# Side-chain preferences of a nanobody modelled against a bacterial excisionase family protein

The surface covered by the nanobody lay mainly on the helices of its target, an excisionase family DNA binding protein from Bacteria. It brought together two stretches far apart in sequence, and it mixed aliphatic and methionine side chains with acidic and basic ones.

Target sequence: MKLLTVQDVADAMKVSEKTVRRLIKRGDLAAYKVGERGQLRVKECDLEGYLEAQRVEVGSTGEANAEGTESGE

Starting nanobody (VHH) sequence: QLQLVESGGGLVQAGGSLRLSCTASGSADNMGWFRQGPGKEREFVAVILRAIDLAYYVDSVKGRFTISRDNAKNTLYLQMNSLKSEDTAVYYCAAIENLLRRRPDYWGKGTRVTVSS

A model of the two together, with the target as the first chain:
């Protein structure tokens, strides 16, 4: 079982640490307090499960055509 | 712009193995494989996250496919074992800048894999 810091998760997902902490606060991503100061850690398997549930998708009905929207989010 | 070139596709008998390669023109942190079977929408196959060396897969390929990368060569691999006819598809290499965006930012042109029974 590998434990990741909030920074590790943020770096892997290419998002801010604030975003990761928000995911944890909402309960979308499980985390655990460890050590004397209660630092947050994320199990690698829980990150994997979260990413599998949120998985990057293509195959929207809007093939290349629907991609015309500029936002892309 | 980042360019991705896939290779290694071909015809293989069911139960066989094949290794796909994807060479990138530059560094990309999160890369993956997607595929589009005949008459189907393009679907996720596997992704590898460079920063933590984590890979995840669609359920139908778990235990049979392995994604890996060689950062020195900017090359992504997909080892496909125990191939089945339903694995027949055009396989696309992809790069993803933000995992919360839900869509890859760059695509290769694809390499065809045909699994015969």
């Amino acid at each position: 079982m590998k434990l990741l810091t909030v920074q590790d998760v943020a770096d892997a997902m290419k998002v801010s640490e604030k975003t990761v902490r928000r995911l944890i606060k909402r309960g979308d991503l499980a985390a655990y307090k460890v050590g004397e100061r209660g630092q947050l850690r994320v199990k690698e398997c829980d990150l994997e499960g979260y990413l599998e549930a949120q998985r990057v998708e293509v195959g929207s009905t809007g093939e290349a055509n629907a991609e015309g929207t500029e936002s892309g989010e | 712009q980042l360019q991705l070139v896939e290779s290694g596709g071909g015809l293989v008998q069911a139960g066989g193995s094949l290794r796909l390669s994807c060479t990138a023109s530059g560094s990309a942190d999160n890369m993956g494989w997607f595929r589009q079977g005949p008459g189907k929408e393009r679907e996720f196959v596997a992704v590898i996250l460079r920063a933590i060396d984590l890979a995840y897969y669609v359920d139908s390929v778990k235990g049979r496919f392995t994604i890996s990368r060689d950062n020195a060569k900017n090359t992504l691999y997909l080892q496909m074992n125990s191939l089945k006819s339903e694995d027949t598809a055009v396989y696309y290499c992809a790069a993803i800048e933000n995992l919360l965006r839900r869509r890859p930012d760059y695509w290769g042109k694809g390499t065809r894999v045909t699994v015969s029974s």

Residues are numbered sequentially along each chain, without an antibody numbering scheme. In the starting model, nanobody Asp29 formed a salt bridge with target Lys14, while nanobody Leu99 and Leu100 rested against target Met13. Nanobody Leu54 and Tyr56 lay along the helical stretch of the target from Glu44 to Glu52.

Every gain or loss described here, like every structure, was estimated by computation and was not measured. Each design was made from, and compared with, the incumbent, the highest-ranked sequence at that point.

## 1. L100F

The L100F mutation was predicted to impair binding. In the incumbent, Leu100 lay against target Met13 and Val15, a nonpolar patch suited to an aliphatic side chain. Phenylalanine kept the hydrophobic character, but the design could not be placed reliably on the target. Its larger, rigid ring may have fitted the patch less well.

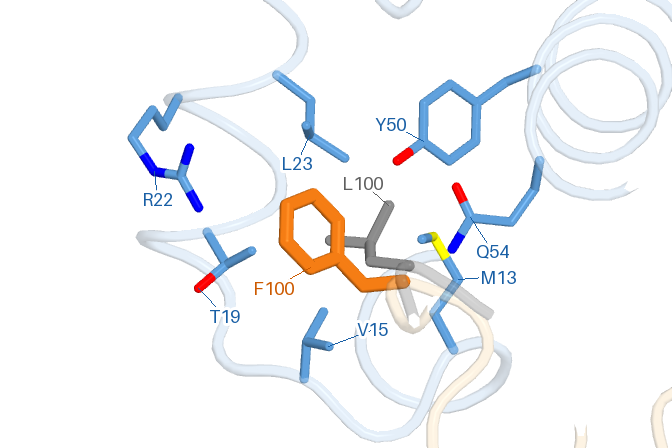
The L100F site with target Met13, Val15, Leu23 and Tyr50, showing the old side chain in gray, the new one in orange and target residues in blue. In every panel, a dashed line is a polar contact in that particular model; some don't hold up in repeat predictions, and the text doesn't count them.

## 2. E97W

The design carrying E97W ranked lower than the incumbent. Nanobody Glu97 had only grazed target Lys14, and no dependable complex emerged with tryptophan. So slight a contact explained little, although losing a negative charge near the lysine, or adding bulk to the nanobody loop, could have contributed.

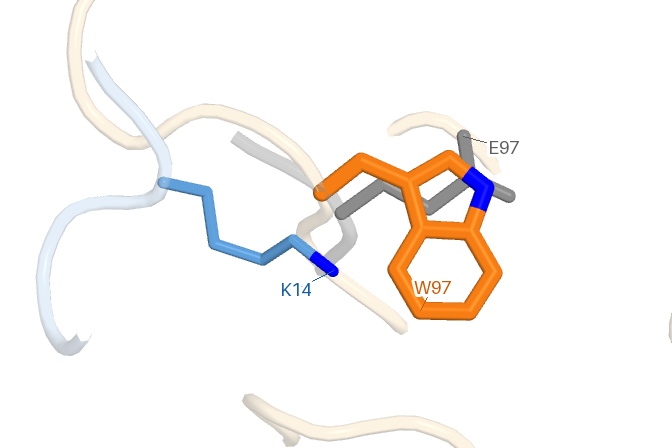
The E97W mutation beside target Lys14.

## 3. R101E

R101E was predicted to be deleterious. Nanobody Arg101 had no persistent partner on the target, and the position of the mutant was uncertain, so direct contacts did not account for the result. Reversing the charge may have been unfavorable against a target that is acidic overall.

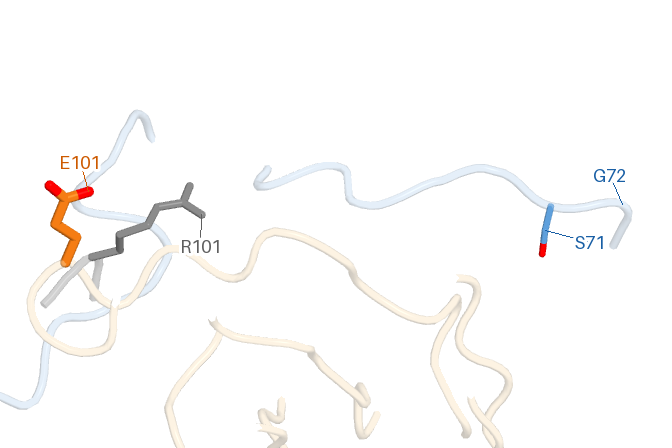
The R101E mutation with target Ser71 and Gly72.

## 4. L54F

With L54F, predicted binding was impaired. Nanobody Leu54 had nestled against target Glu44, Leu47 and Glu48, where the leucine and the methylene groups of the glutamates offered nonpolar surface. The phenylalanine design had no well-defined binding mode, possibly because a flat ring matched this helical face less closely than a branched chain.

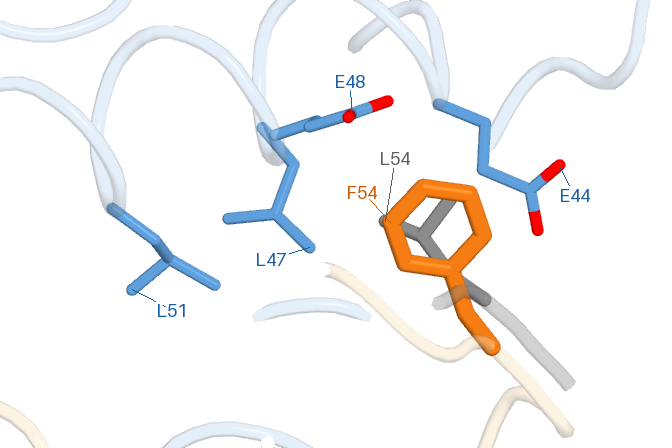
The L54F mutation alongside target Glu44, Leu47, Glu48 and Leu51.

## 5. A28T/L99W

The double mutation A28T/L99W ranked lower. Nanobody Ala28 had made no lasting contact, whereas Leu99 touched target Met13 and Leu51 and shared a main-chain hydrogen bond with that methionine. The mutant gave no trustworthy arrangement of the two chains. Crowding by the indole was a plausible cause, but its effect could not be separated from that of A28T.

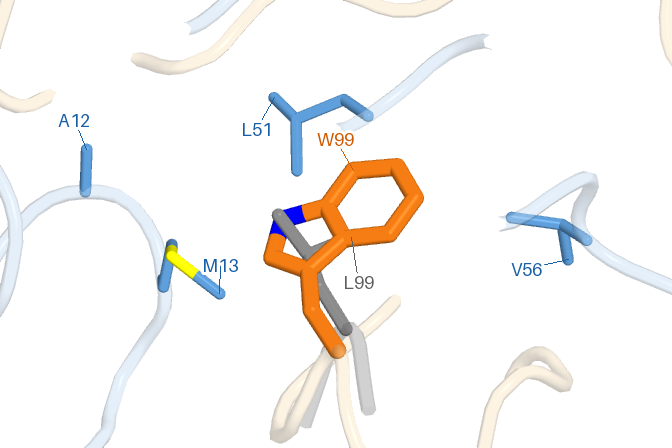
The L99W mutation among target Ala12, Met13, Leu51 and Val56.

## 6. R101T

R101T was predicted to impair binding. No steady contact of nanobody Arg101 was available to explain this, and the threonine design was not docked with confidence. Since neutral and acidic replacements both ranked lower, the arginine may have helped through its positive charge or its influence on loop shape.

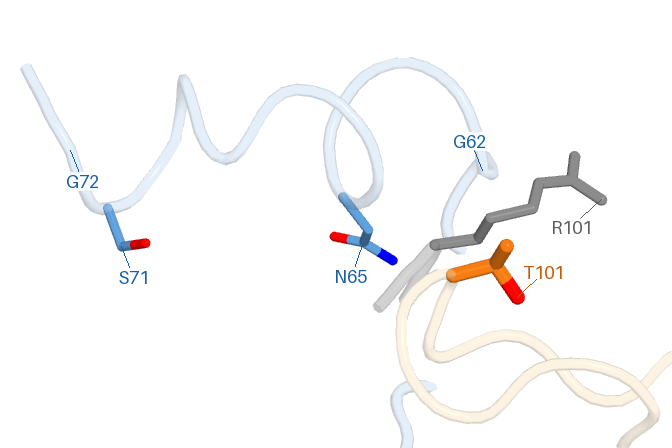
The R101T mutation with target Gly62, Asn65, Ser71 and Gly72.

## 7. P104M

The P104M design ranked lower, leaving the starting sequence as the incumbent. Nanobody Pro104 had leaned on target Val56, and the contacts of its replacement could not be assigned reliably. Methionine is also nonpolar but lacks the ring that restrains the backbone, so the loop may have become less well organized.

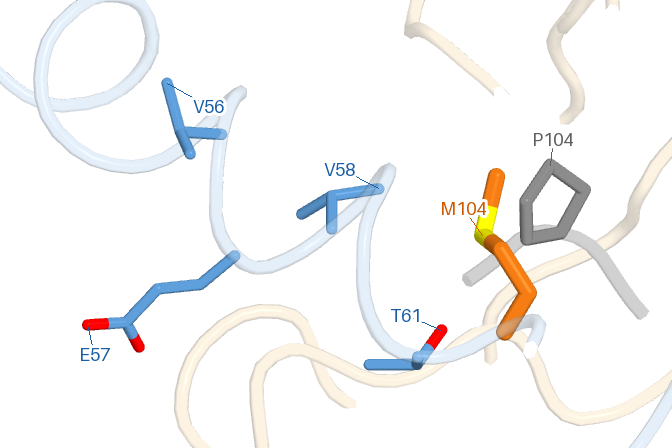
The P104M mutation near target Val56, Glu57 and Val58.

## 8. A51K

A51K was predicted to be strongly beneficial and was carried forward. Nanobody Ala51 had touched target Asp11 and Ala12. Lys51 retained only the contact with Ala12, while nanobody Leu49 gained packing against target Leu51.

A positive charge may have suited the neighborhood of target Asp11, but no salt bridge was modelled. The added hydrophobic contact may also have helped, although the contacts only partly explained so large an effect.

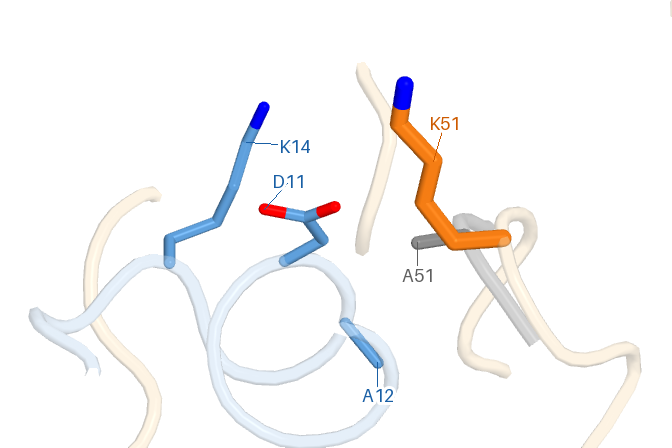
The A51K mutation beside target Asp11, Ala12 and Lys14.

## 9. L54R/Y56F

L54R/Y56F ranked far lower than the new incumbent. Nanobody Leu54 had covered target Glu44, Leu47 and Glu48, with nanobody Tyr56 against target Leu51 and Glu52. No convincing complex was obtained for the mutant. Although arginine might appear to complement the glutamates, it could have sacrificed the nonpolar fit of leucine. The tyrosine hydroxyl was removed at the same time, so neither mutation could be blamed alone.

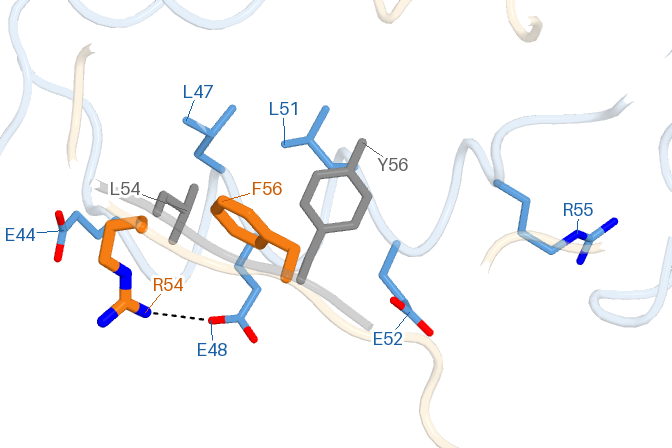
The L54R/Y56F mutations with target Glu44, Leu47, Glu48, Leu51 and Glu52.

## 10. Y56V/R102N

Y56V/R102N was predicted to improve binding, and both mutations joined A51K in the incumbent. Nanobody Val56 preserved the tyrosine's contacts with target Leu51 and Glu52 and added one with Glu48. Nanobody Arg102 had packed against target Gln54, whereas Asn102 merely brushed target Asn65 and Ala66.

The gain came even though nanobody Asp59 now lay near the like charge of target Glu52. The compact valine may have allowed a closer fit to the helix, but this design alone could not apportion the credit.

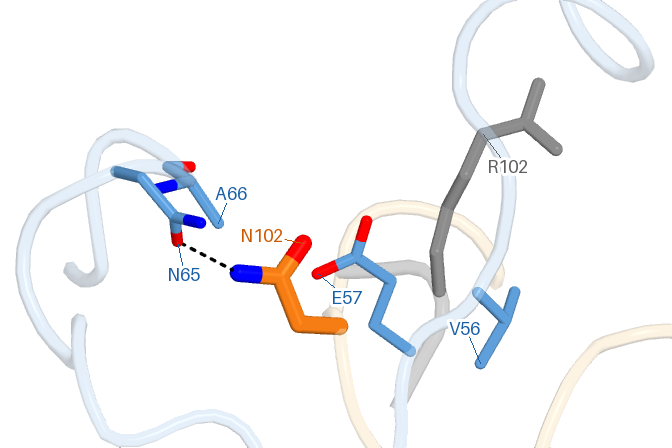
The R102N mutation with target Val56, Glu57, Asn65 and Ala66, the previous nanobody being superimposed on the new pose.

## 11. L100P

L100P was predicted to be strongly deleterious. In the incumbent, Leu100 now reached target Met13, Val15, Leu23 and Tyr50 and made a backbone hydrogen bond to Gln54. Proline kept only the contacts with Met13 and Val15. The nanobody shifted, its Leu99 lost a backbone hydrogen bond to target Gln54, and its Asn102 came to rest on target Arg55. Proline was probably too short to fill the hydrophobic patch, and it may also have distorted the loop.

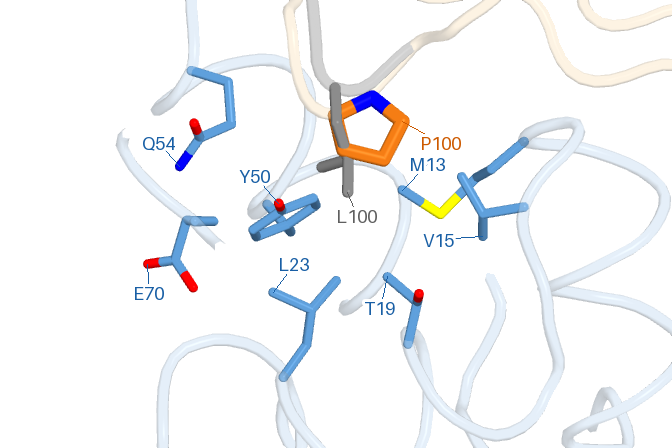
The L100P mutation among target Met13, Val15, Leu23, Tyr50 and Gln54.

## 12. N98D

The N98D design ranked lower. Nanobody Asn98 had made glancing contacts with target Met13, Lys14, Val15 and Glu70, of which aspartate retained those with Met13 and Val15. The backbone hydrogen bond between nanobody Leu99 and target Gln54 also disappeared. Because the two side chains are similar in size, the new charge was a likely cause, perhaps through repulsion from target Glu70.

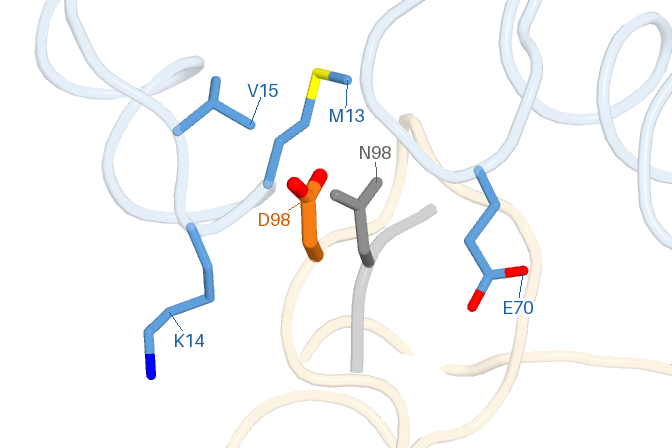
The N98D mutation with target Met13, Lys14, Val15 and Glu70.

## 13. N30P

Introducing N30P impaired predicted binding. Nanobody Asn30 had donated a hydrogen bond to the backbone of target Ala12, whereas proline, which has no donor, lay against target Lys14. Neighboring Asp29 of the nanobody exchanged its salt bridge and packing with that lysine for a backbone hydrogen bond.

Elsewhere, nanobody Val56 lost target Glu48, and nanobody Leu99 gained target Leu51. The new contacts apparently did not compensate for the disturbed polar interactions.

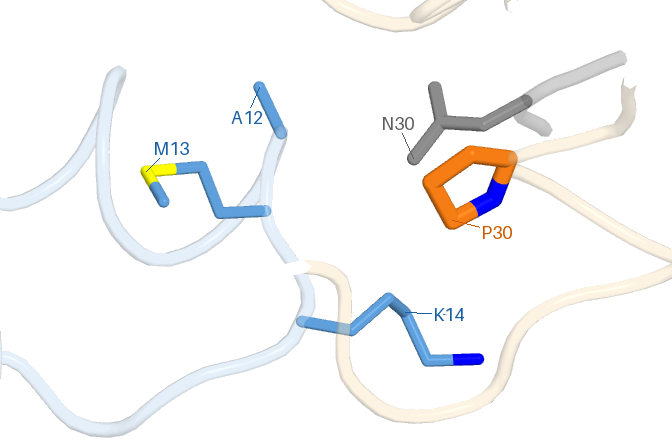
The N30P mutation beside target Ala12, Met13 and Lys14.

## 14. N30S/L100R

N30S/L100R ranked far lower than the incumbent. The mutations replaced both the asparagine that bonded to target Ala12 and the leucine that occupied the patch of target Met13, Val15, Leu23 and Tyr50. The resulting complex was too uncertain to interpret. A charged group would be costly in that nonpolar site, and serine might be too short to preserve the hydrogen bond, but the two effects were not separated.

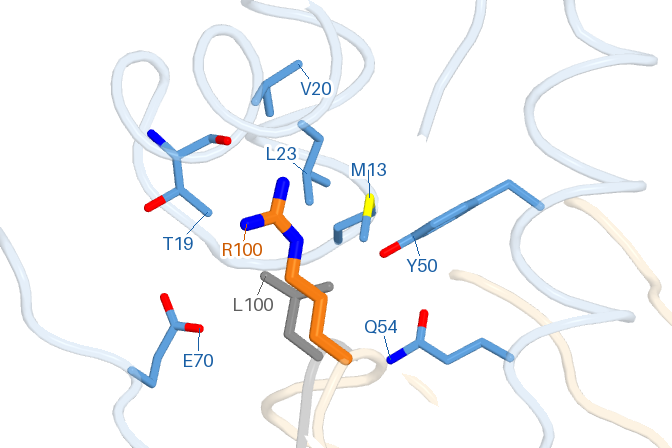
The L100R mutation, with the variant overlaid on the earlier design's pose, near target Met13, Leu23, Tyr50 and Gln54.

## 15. L99P

L99P was predicted to impair binding severely. Nanobody Leu99 had engaged target Met13 through both packing and a main-chain hydrogen bond, with a further backbone bond to target Gln54. The proline design found no reliable placement. Lacking an amide hydrogen and restricted in conformation, proline probably could not sustain this backbone pairing.

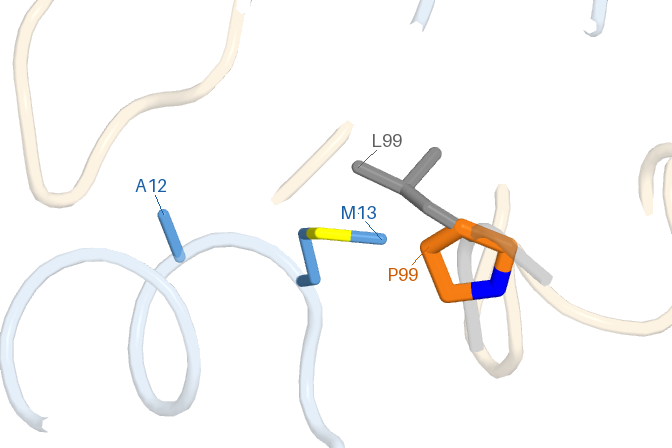
The L99P mutation next to target Ala12 and Met13.

## 16. L99M

L99M was predicted to be beneficial, and this design became the incumbent. Like the leucine, nanobody Met99 packed against target Met13 and paired with its backbone, although the bond to target Gln54 was no longer seen. No new contact explained the gain. The flexible, unbranched side chain may simply have settled more easily into the same space.

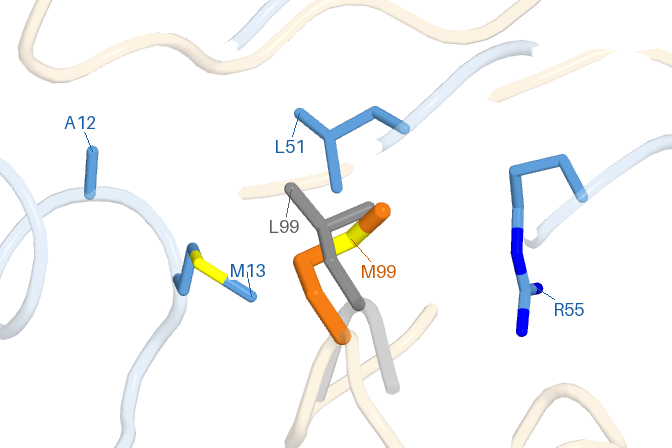
The L99M mutation among target Ala12, Met13, Leu51 and Arg55.

## 17. V56Y

V56Y, which restored the starting residue, ranked lower. Nanobody Val56 had contacted target Glu48, Leu51 and Glu52, and tyrosine traded Glu48 for Arg55 as the nanobody moved on the target. The like-charge approach of nanobody Asp59 to target Glu52 was relieved, but a backbone hydrogen bond between nanobody Arg101 and target Arg55 was lost. With nanobody Asn102 unchanged, this comparison supported a preference for valine itself, at least in this background.

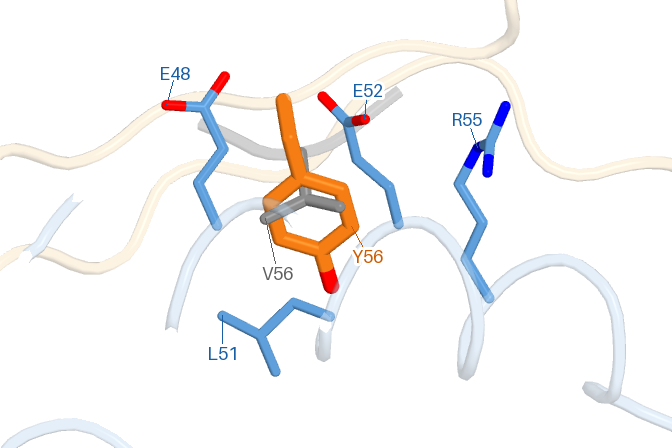
The V56Y mutation alongside target Glu48, Leu51, Glu52 and Arg55.

## The highest-ranked design and the preferences of the target

Design 16, which carried A51K/Y56V/L99M/R102N, was the best overall. It ranked far higher than the starting nanobody, and its interface was predicted with confidence.

Final sequence: QLQLVESGGGLVQAGGSLRLSCTASGSADNMGWFRQGPGKEREFVAVILRKIDLAVYVDSVKGRFTISRDNAKNTLYLQMNSLKSEDTAVYYCAAIENMLRNRPDYWGKGTRVTVSS

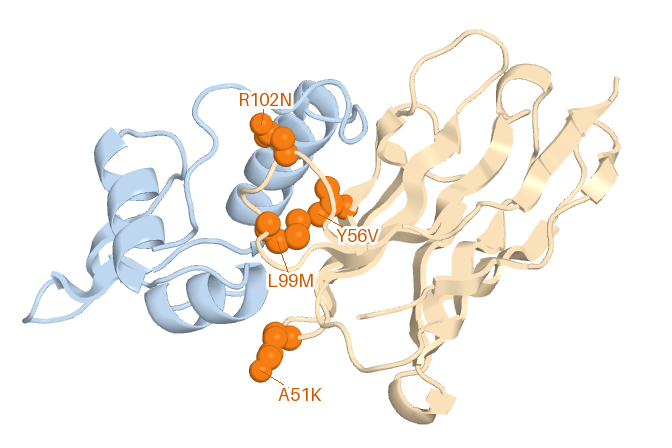
The whole final complex, with the target in pale blue, the nanobody in pale orange and the side chains that differ from the start as orange spheres.

The predictions favored a binder that engaged the region around target Met13 with both backbone and nonpolar side chains. Nanobody position 99 was best served by methionine, with its main chain free to hydrogen-bond, and position 100 by leucine spanning target Met13, Val15, Leu23 and Tyr50. Polar support came from nanobody Asn30, bonded to the backbone of target Ala12, and nanobody Asp29, paired with target Lys14. Lysine was strongly preferred to alanine at nanobody position 51, beside target Ala12.

Along the target helix bearing Glu44 to Glu52, the models favored modest aliphatic side chains, namely nanobody Leu54 and Val56. Nanobody Leu49 added packing there and Lys62 a salt bridge, though neither was varied. The separate contribution of nanobody Asn102 remained unknown.

The predictions disfavored aromatic residues at nanobody positions 54, 56, 97 and 100, proline at 30, 99 and 100, aspartate at 98, and replacement of Arg101 or, in the starting background, Pro104. Overall, they favored closely fitting nonpolar side chains of moderate size, presented on loops that kept their hydrogen bonds to the target backbone.